# Editing a minibinder against staphylococcal VraC

This site on the Staphylococcus protein VraC poses a mixed chemical problem. A strand offers backbone groups for hydrogen bonding, while nearby helices and strands present aromatic and aliphatic side chains, bordered by a partly polar loop. A binder has to cover the greasy surfaces without leaving polar groups buried and unpaired. All structures and outcomes here were computed, and none was measured.

Target sequence: MQHYLLDSNQRLNVSFSKDSVAAYYQCFNQPYRKEVPPLMCASLWPKFDLFKKYANSELILTKSAINQTQKIEVDTIYVGHLEDIECRQTRNITRYTMALTLTKNDQHVITVTQTFIKAMK

Starting binder, 93 residues: QYVTEKGFGVNVNIPGDDGEEYQQFFVVPITKEFLKKGGSKKVIEEALDTAMKMVRNFIKSNGIEISEEELEEVRERVKKQLESQLKFLAELQ

The two are predicted to dock like this:
């Protein structure tokens, strides 16, 4: 009885500050680069209402697929859109796939698609 | 065009002293060094260290006031998530 899929029309202005990106690189002992690492986009997911239905769920990330056509720049405003792509059930496993897309000036910048699994009871 | 990356997903609520909980989600990438080590305990400890750096960055960036005891509770919850993910994926093999 899950009807939150229709809320996937939400779009938000998002950005990555220089300081937050620098701190992110430090977590991996890497030198700062102005380009935002694609997997840092995962930090945007809780801002979207669609993701909040999973707030207390144990989800196991099995795949992150990245389709990037432009660099993500620090201190730059993008439009973000999170949507459900697929929900498949096989045997005791439910597989959820969600995609976050960033655009700027209506041009595609990146899509990060993440697949999660949850064991059926 | 497509690049596939593997990583641990961390979904955690961080308590604030104002009664609010701050939801955080991030991915800890699985590196080639993680794969070379092979031992699940070593992989978990390194992923936990990285995850807790990300948690502390989130706390600082959002001005969240948290006690050391509350932060340790967050650490234990993150550790359990990483252990569950490793165990579950191993059972699927």
């Amino acid at each position: 009885m899950q009807h939150y899929l229709l809320d996937s029309n939400q779009r938000l202005n998002v950005s990555f500050s220089k300081d937050s990106v620098a701190a992110y690189y430090q977590c991996f002992n890497q030198p700062y680069r102005k380009e935002v690492p694609p997997l840092m986009c995962a930090s945007l997911w809780p801002k979207f209402d669609l993701f909040k239905k999973y707030a207390n769920s144990e989800l196991i990330l099995t795949k992150s697929a990245i389709n990037q056509t432009q660099k993500i720049e620090v201190d730059t405003i993008y439009v973000g859109h999170l949507e459900d792509i697929e929900c498949r059930q096989t045997r005791n496993i439910t597989r959820y796939t969600m995609a976050l897309t960033l655009t700027k000036n209506d041009q595609h910048v990146i899509t990060v698609t993440q697949t999660f699994i949850k064991a059926m009871k | 065009q497509y690049v596939t990356e593997k990583g641990f997903g961390v979904n955690v609520n961080i308590p604030g002293d104002d009664g609010e909980e701050y939801q955080q989600f991030f991915v800890v990438p699985i590196t080639k060094e993680f794969l070379k080590k092979g031992g699940s305990k070593k992989v978990i400890e390194e992923a936990l260290d990285t995850a807790m750096k990300m948690v502390r960055n989130f706390i600082k960036s959002n001005g969240i006031e948290i006690s050391e005891e509350e932060l340790e509770e967050v650490r234990e919850r993150v550790k359990k998530q990483l252990e569950s993910q490793l165990k579950f994926l191993a059972e699927l093999q």

At the start, the binder's first strand paired with target S64 and I66, and its second hydrogen-bonded to the target around Y54 to S57. Its third strand lay against target F28, L39, A42, P46 and F51. The binder's second helix met target A23 to F28, and its third met target E58, I60 and I117.

## Trial 1: G9→P/L89→A

Once G9→P/L89→A was introduced, the predicted interaction weakened, and the pair was dropped. In the binder's second strand, G9 had grazed target L61, whereas proline packed against I60, L61 and F116. Neither residue at helical position 89 made steady target contact. Proline lacks a backbone NH and may have strained the strand, or alanine may have loosened the binder's own packing.

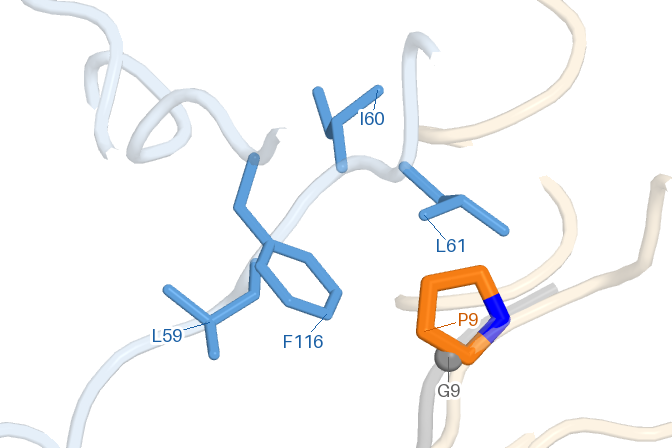
G9→P beside target I60, L61 and F116, with the old side chain gray, the new one orange and target residues blue. Throughout, dashed lines are the polar contacts of just the one model drawn; a bond that most other predictions lack is treated as absent in the text.

## Trial 2: S84→A

According to the structural model, S84→A left binding about the same, and it was not kept. The serine, in the binder's third helix, had hydrogen-bonded to target E58, while alanine only brushed I60. That bond apparently contributed little, perhaps because water could replace it.

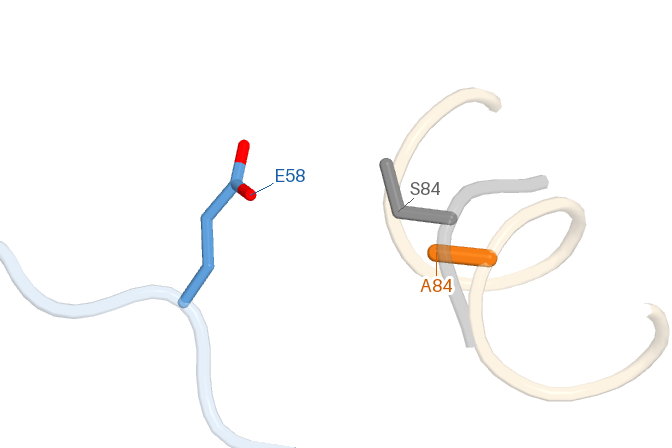
S84→A near target E58.

## Trial 3: V28→L

Swapped into the starting design, V28→L boosted predicted binding and gave a new best design so far. Valine in the binder's third strand had made no steady target contact, but leucine packed against the target's F28. Its longer nonpolar side chain probably reached the ring more easily, enough to offset binder M54 losing contact with that same residue.

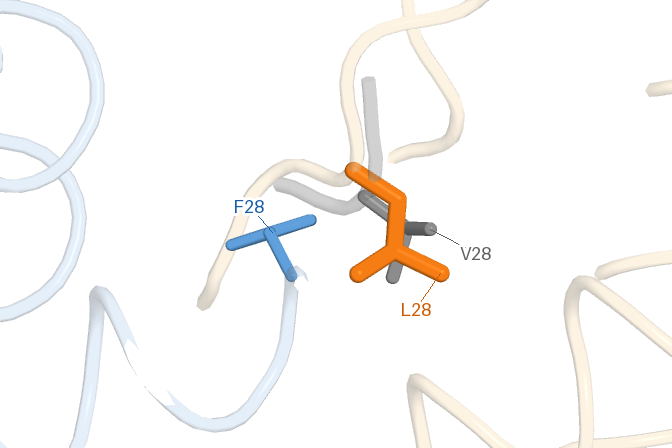
V28→L beside target F28.

## Trial 4: F26→R/N57→D

With F26→R/N57→D in place, the predicted interaction weakened sharply, and the pair was rejected. Binder F26, in the third strand, had only skimmed target A42, and helical N57 had lightly touched A23 and C27. The variant could not be placed on the target with confidence, so its contacts are unknown. New charges near nonpolar surfaces may have been costly, but neither edit was tested alone.

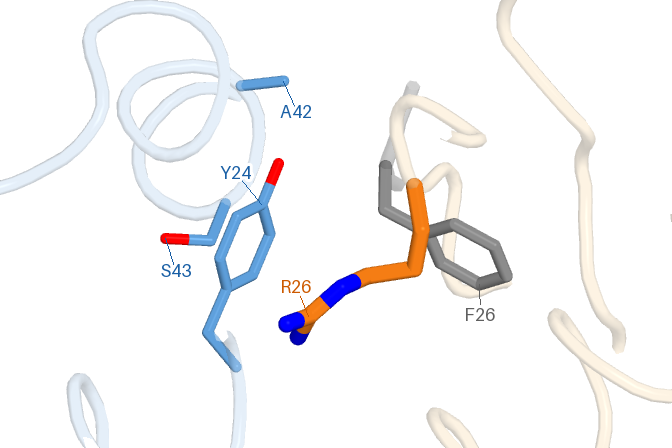
F26→R near target Y24, A42 and S43, with the variant laid onto the earlier design's pose.

## Trial 5: E5→V/L28→F

The model indicated that E5→V/L28→F increased binding, and both edits were carried forward. In the binder's first strand, valine kept the glutamate's backbone bond to target S64 but lost its packing on L39. Phenylalanine met target F28, as leucine had, and binder V27 gained a backbone bond to Y24 and packing on A42. Valine favors strands and removed a charge beside a leucine, which may have helped, though the two edits' contributions could not be separated.

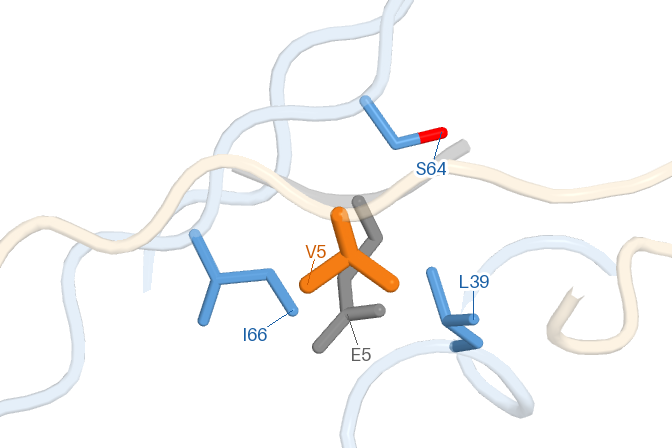
E5→V with target L39, S64 and I66.

## Trial 6: V3→G/K53→I

Applied to the best design so far, V3→G/K53→I severely impaired predicted binding and was discarded. Glycine preserved the first strand's backbone bond to target I66, but its flexibility may have destabilized the pairing. In the second helix, K53 had packed on target C27, which the shorter, branched isoleucine hardly reached. Either change could have caused the decline.

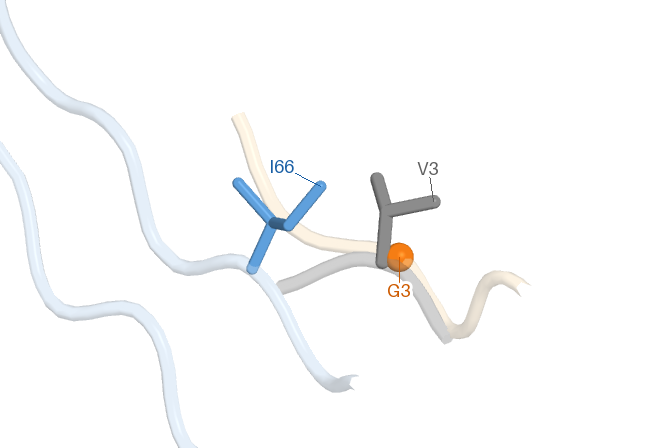
V3→G beside target I66.

## Trial 7: N13→E/P29→G

After N13→E/P29→G was introduced, the modelled interaction weakened, and the pair was set aside. Binder N13, in the second strand, had hydrogen-bonded to target N56 and the backbone of A55. Glutamate, which cannot donate as an amide does, made neither bond. In the third strand, P29 had packed on target F28 and L39, while glycine only grazed L39. Both losses were plausible causes.

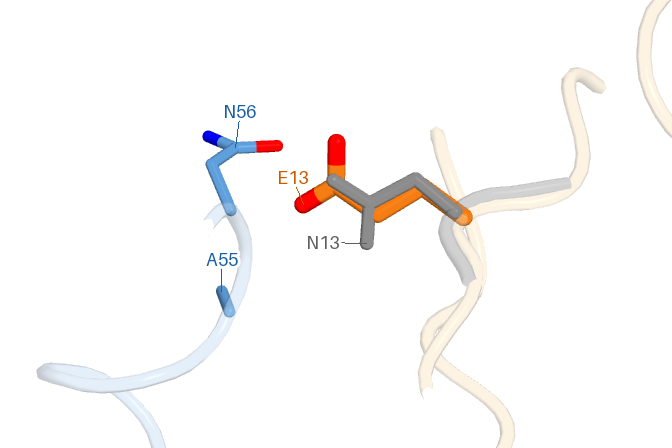
N13→E beside target A55 and N56.

## Trial 8: F88→Y

According to the model, F88→Y left binding essentially unaffected, so phenylalanine stayed. Both rings packed from the binder's third helix onto target I60, T62 and I117. Tyrosine added a hydrogen bond to target R95, which may only have repaid the cost of taking its hydroxyl out of water.

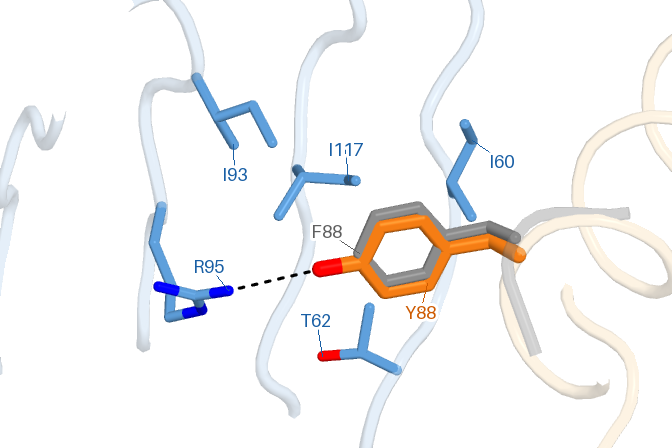
F88→Y among target I60, T62, R95 and I117.

## Trial 9: F28→L/K80→R

Swapped into the best design so far, F28→L/K80→R improved predicted binding, and both edits were kept. The restored leucine still packed on target F28. In the third helix, K80 had brushed target E58, while arginine made no steady contact. Elsewhere, binder F25 gained packing on target Q114 and F116, and V27 lost its contacts with Y24 and A42. The third strand may have settled more favorably, but neither edit could be credited individually.

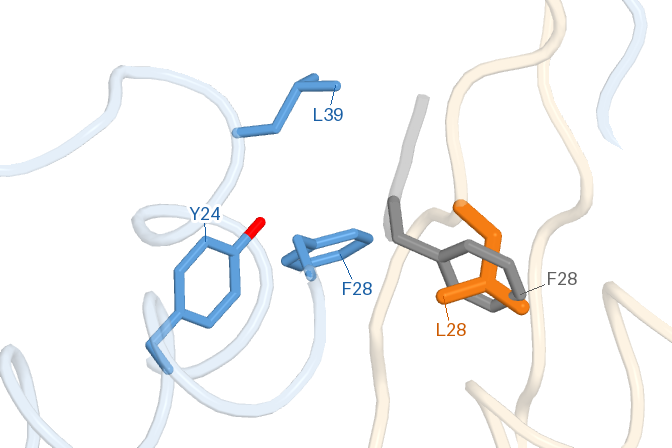
Binder F28→L near target Y24, F28 and L39.

## Trial 10: F88→Y

Once F88→Y was introduced into this updated design, the predicted interaction persisted almost unaltered, and the edit was again left out. Tyrosine covered target I60, T62 and I117 as phenylalanine did, this time without bonding to R95. The shared aromatic ring seemed to matter more than the hydroxyl.

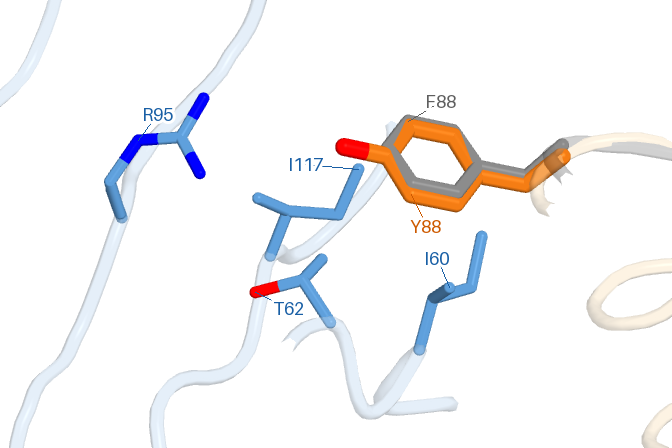
F88→Y with target I60, T62, R95 and I117.

## Trial 11: Q24→N

In the structural model, Q24→N made little difference to binding and was not adopted. This third-strand glutamine had only skimmed target P46, and the shorter asparagine made no steady contact, so there was probably little to lose.

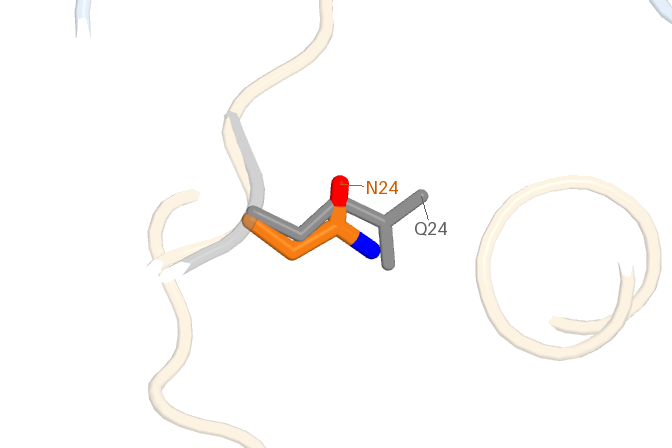
Q24→N, with no target residue close enough to be drawn.

## Trial 12: T50→G/F88→Y

Placed in the best design so far, T50→G/F88→Y greatly impaired predicted binding and was rejected. Binder T50, in the second helix, had packed on target C27 and F28, whereas glycine scarcely touched C27. Tyrosine kept the usual packing on I60, T62 and I117. Because F88→Y alone had been neutral in this same design, T50→G was the likely cause. Glycine removed a packing surface and may also have weakened the helix.

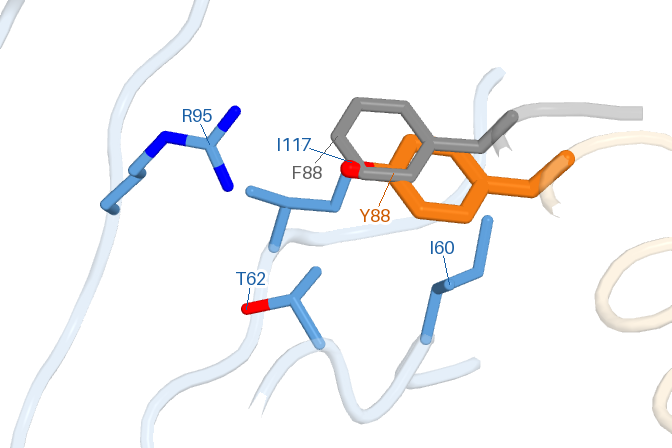
F88→Y beside target I60, T62, R95 and I117.

## Trial 13: N57→S

With N57→S introduced, the computed interaction stayed about the same, and asparagine was retained. It had lightly touched target A23 and C27 from the binder's second helix, and serine still grazed A23. A small, neutral polar residue appeared sufficient at this margin.

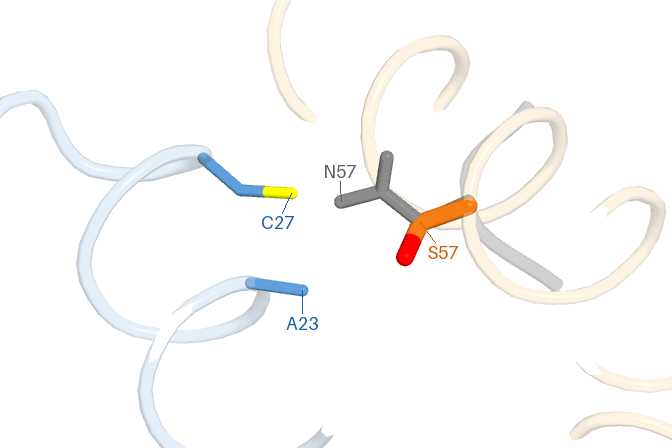
N57→S near target A23 and C27.

## Trial 14: G7→S

According to the model, G7→S decreased binding, so it was dropped. The second-strand glycine had brushed target L61, and serine formed a hydrogen bond to S64. Farther along, however, binder N11 exchanged its bonds to the backbone of target Y54 and S57 for one to A55, and binder Q23 lost its packing on F51. Making room for even a small side chain may have shifted the sheet.

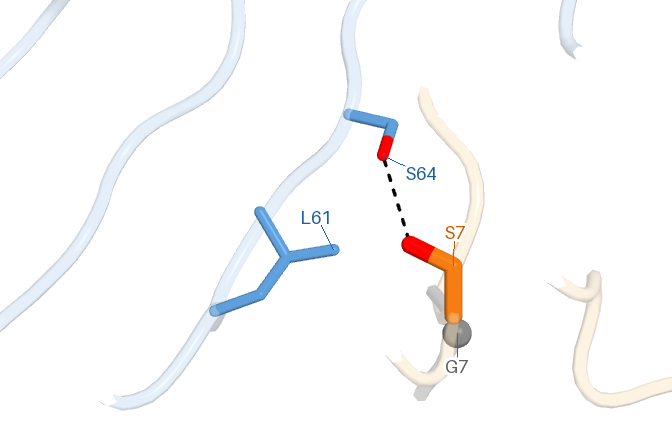
G7→S beside target L61 and S64.

## Trial 15: F25→Q

Swapped into the best design so far, F25→Q impaired predicted binding and was discarded. From the third strand, phenylalanine had packed against target A42, W45, P46, F51, Q114 and F116. Glutamine still met A42 and P46 and hydrogen-bonded to Q114 and the A42 backbone, but lost the aromatic neighbors. Binder N11 also lost its bonds to Y54 and S57. Polar bonds apparently could not replace a ring in this largely nonpolar pocket.

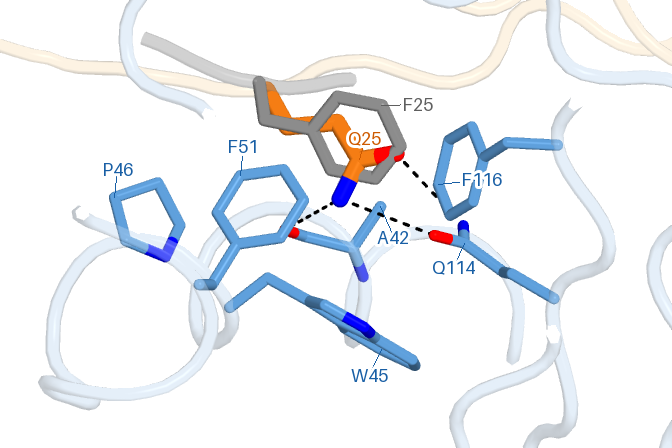
F25→Q among target A42, W45, P46, F51, Q114 and F116.

## Trial 16: F8→M/N57→H

Once F8→M/N57→H was introduced, the predicted interaction weakened, and neither edit was kept. In the second strand, methionine grazed target L61 just as phenylalanine had. In the second helix, histidine packed on A23, which asparagine had only brushed. These local contacts did not explain the decline, though the loss of bonds from binder N11 to target S57 and from N13 to N56 may have contributed.

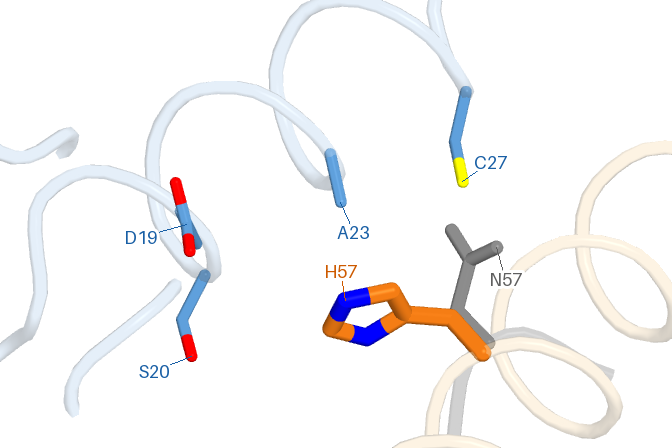
N57→H near target D19, S20, A23 and C27.

## Trial 17: P29→A

The structural model indicated that P29→A decreased binding, so proline stayed. Its ring had packed from the third strand against target F28 and L39, while alanine only skimmed L39. Together with the glycine variant in trial 7, this suggested that proline supplied useful nonpolar surface, backbone rigidity or both.

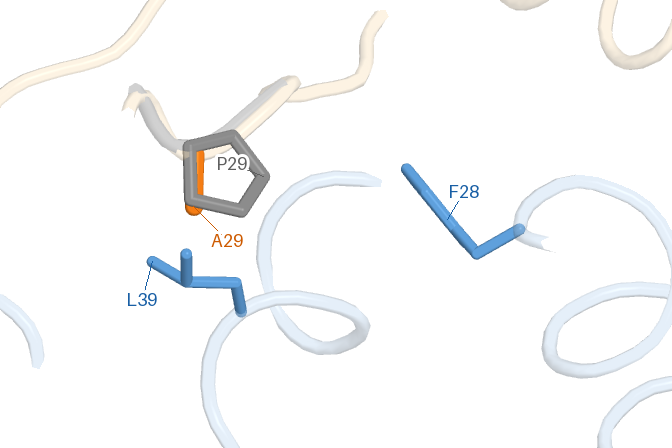
P29→A beside target F28 and L39.

## The overall best design

The best design came from trial 9 and differed from the start by E5→V/V28→L/K80→R. It was predicted to bind far better than the starting design, with a confidently modelled interface.

Final binder sequence: QYVTVKGFGVNVNIPGDDGEEYQQFFVLPITKEFLKKGGSKKVIEEALDTAMKMVRNFIKSNGIEISEEELEEVRERVKRQLESQLKFLAELQ

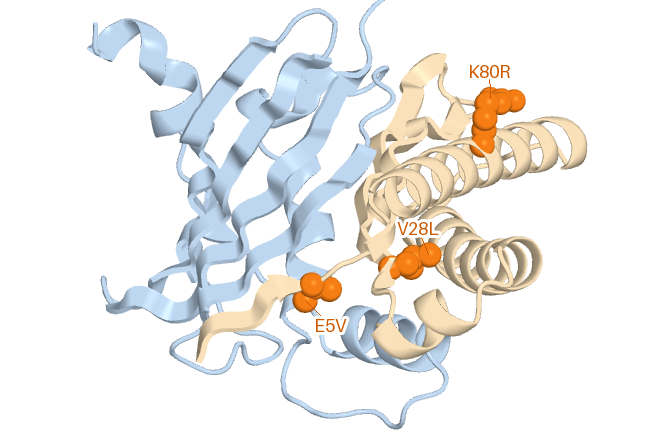
The final complex, with the target pale blue, the binder pale orange and side chains that differ from the start as orange spheres.

## What VraC wants from a binder

The predictions favored nonpolar packing in three regions. Binder position 25 suited an aromatic ring in the pocket lined by target W45, P46, F51 and F116. Around target C27, F28 and L39, the preferred binder residues were leucine at 28, proline at 29 and threonine at 50. Against target I60, T62 and I117, either phenylalanine or tyrosine served at 88.

The favored design also paired the backbone of binder Q1, V3 and V5 with target Q68, I66 and S64. The neutral amides of binder N11 and N13 bonded to target Y54 through S57, and several variants with weaker predicted binding disturbed those bonds. Binder positions 24, 57 and 84 each tolerated a smaller, uncharged residue.

The predictions argued against replacing G7 with serine, making position 25 polar, or trimming P29 or T50. Less certainly, because the edits came in pairs, they disfavored glycine at 3, proline at 9 and charges at 13, 26 or 57. New hydrogen bonds from positions 7, 25 and 88 brought no predicted gain, so preserving the nonpolar fit and existing bonds looked more valuable than adding polar contacts.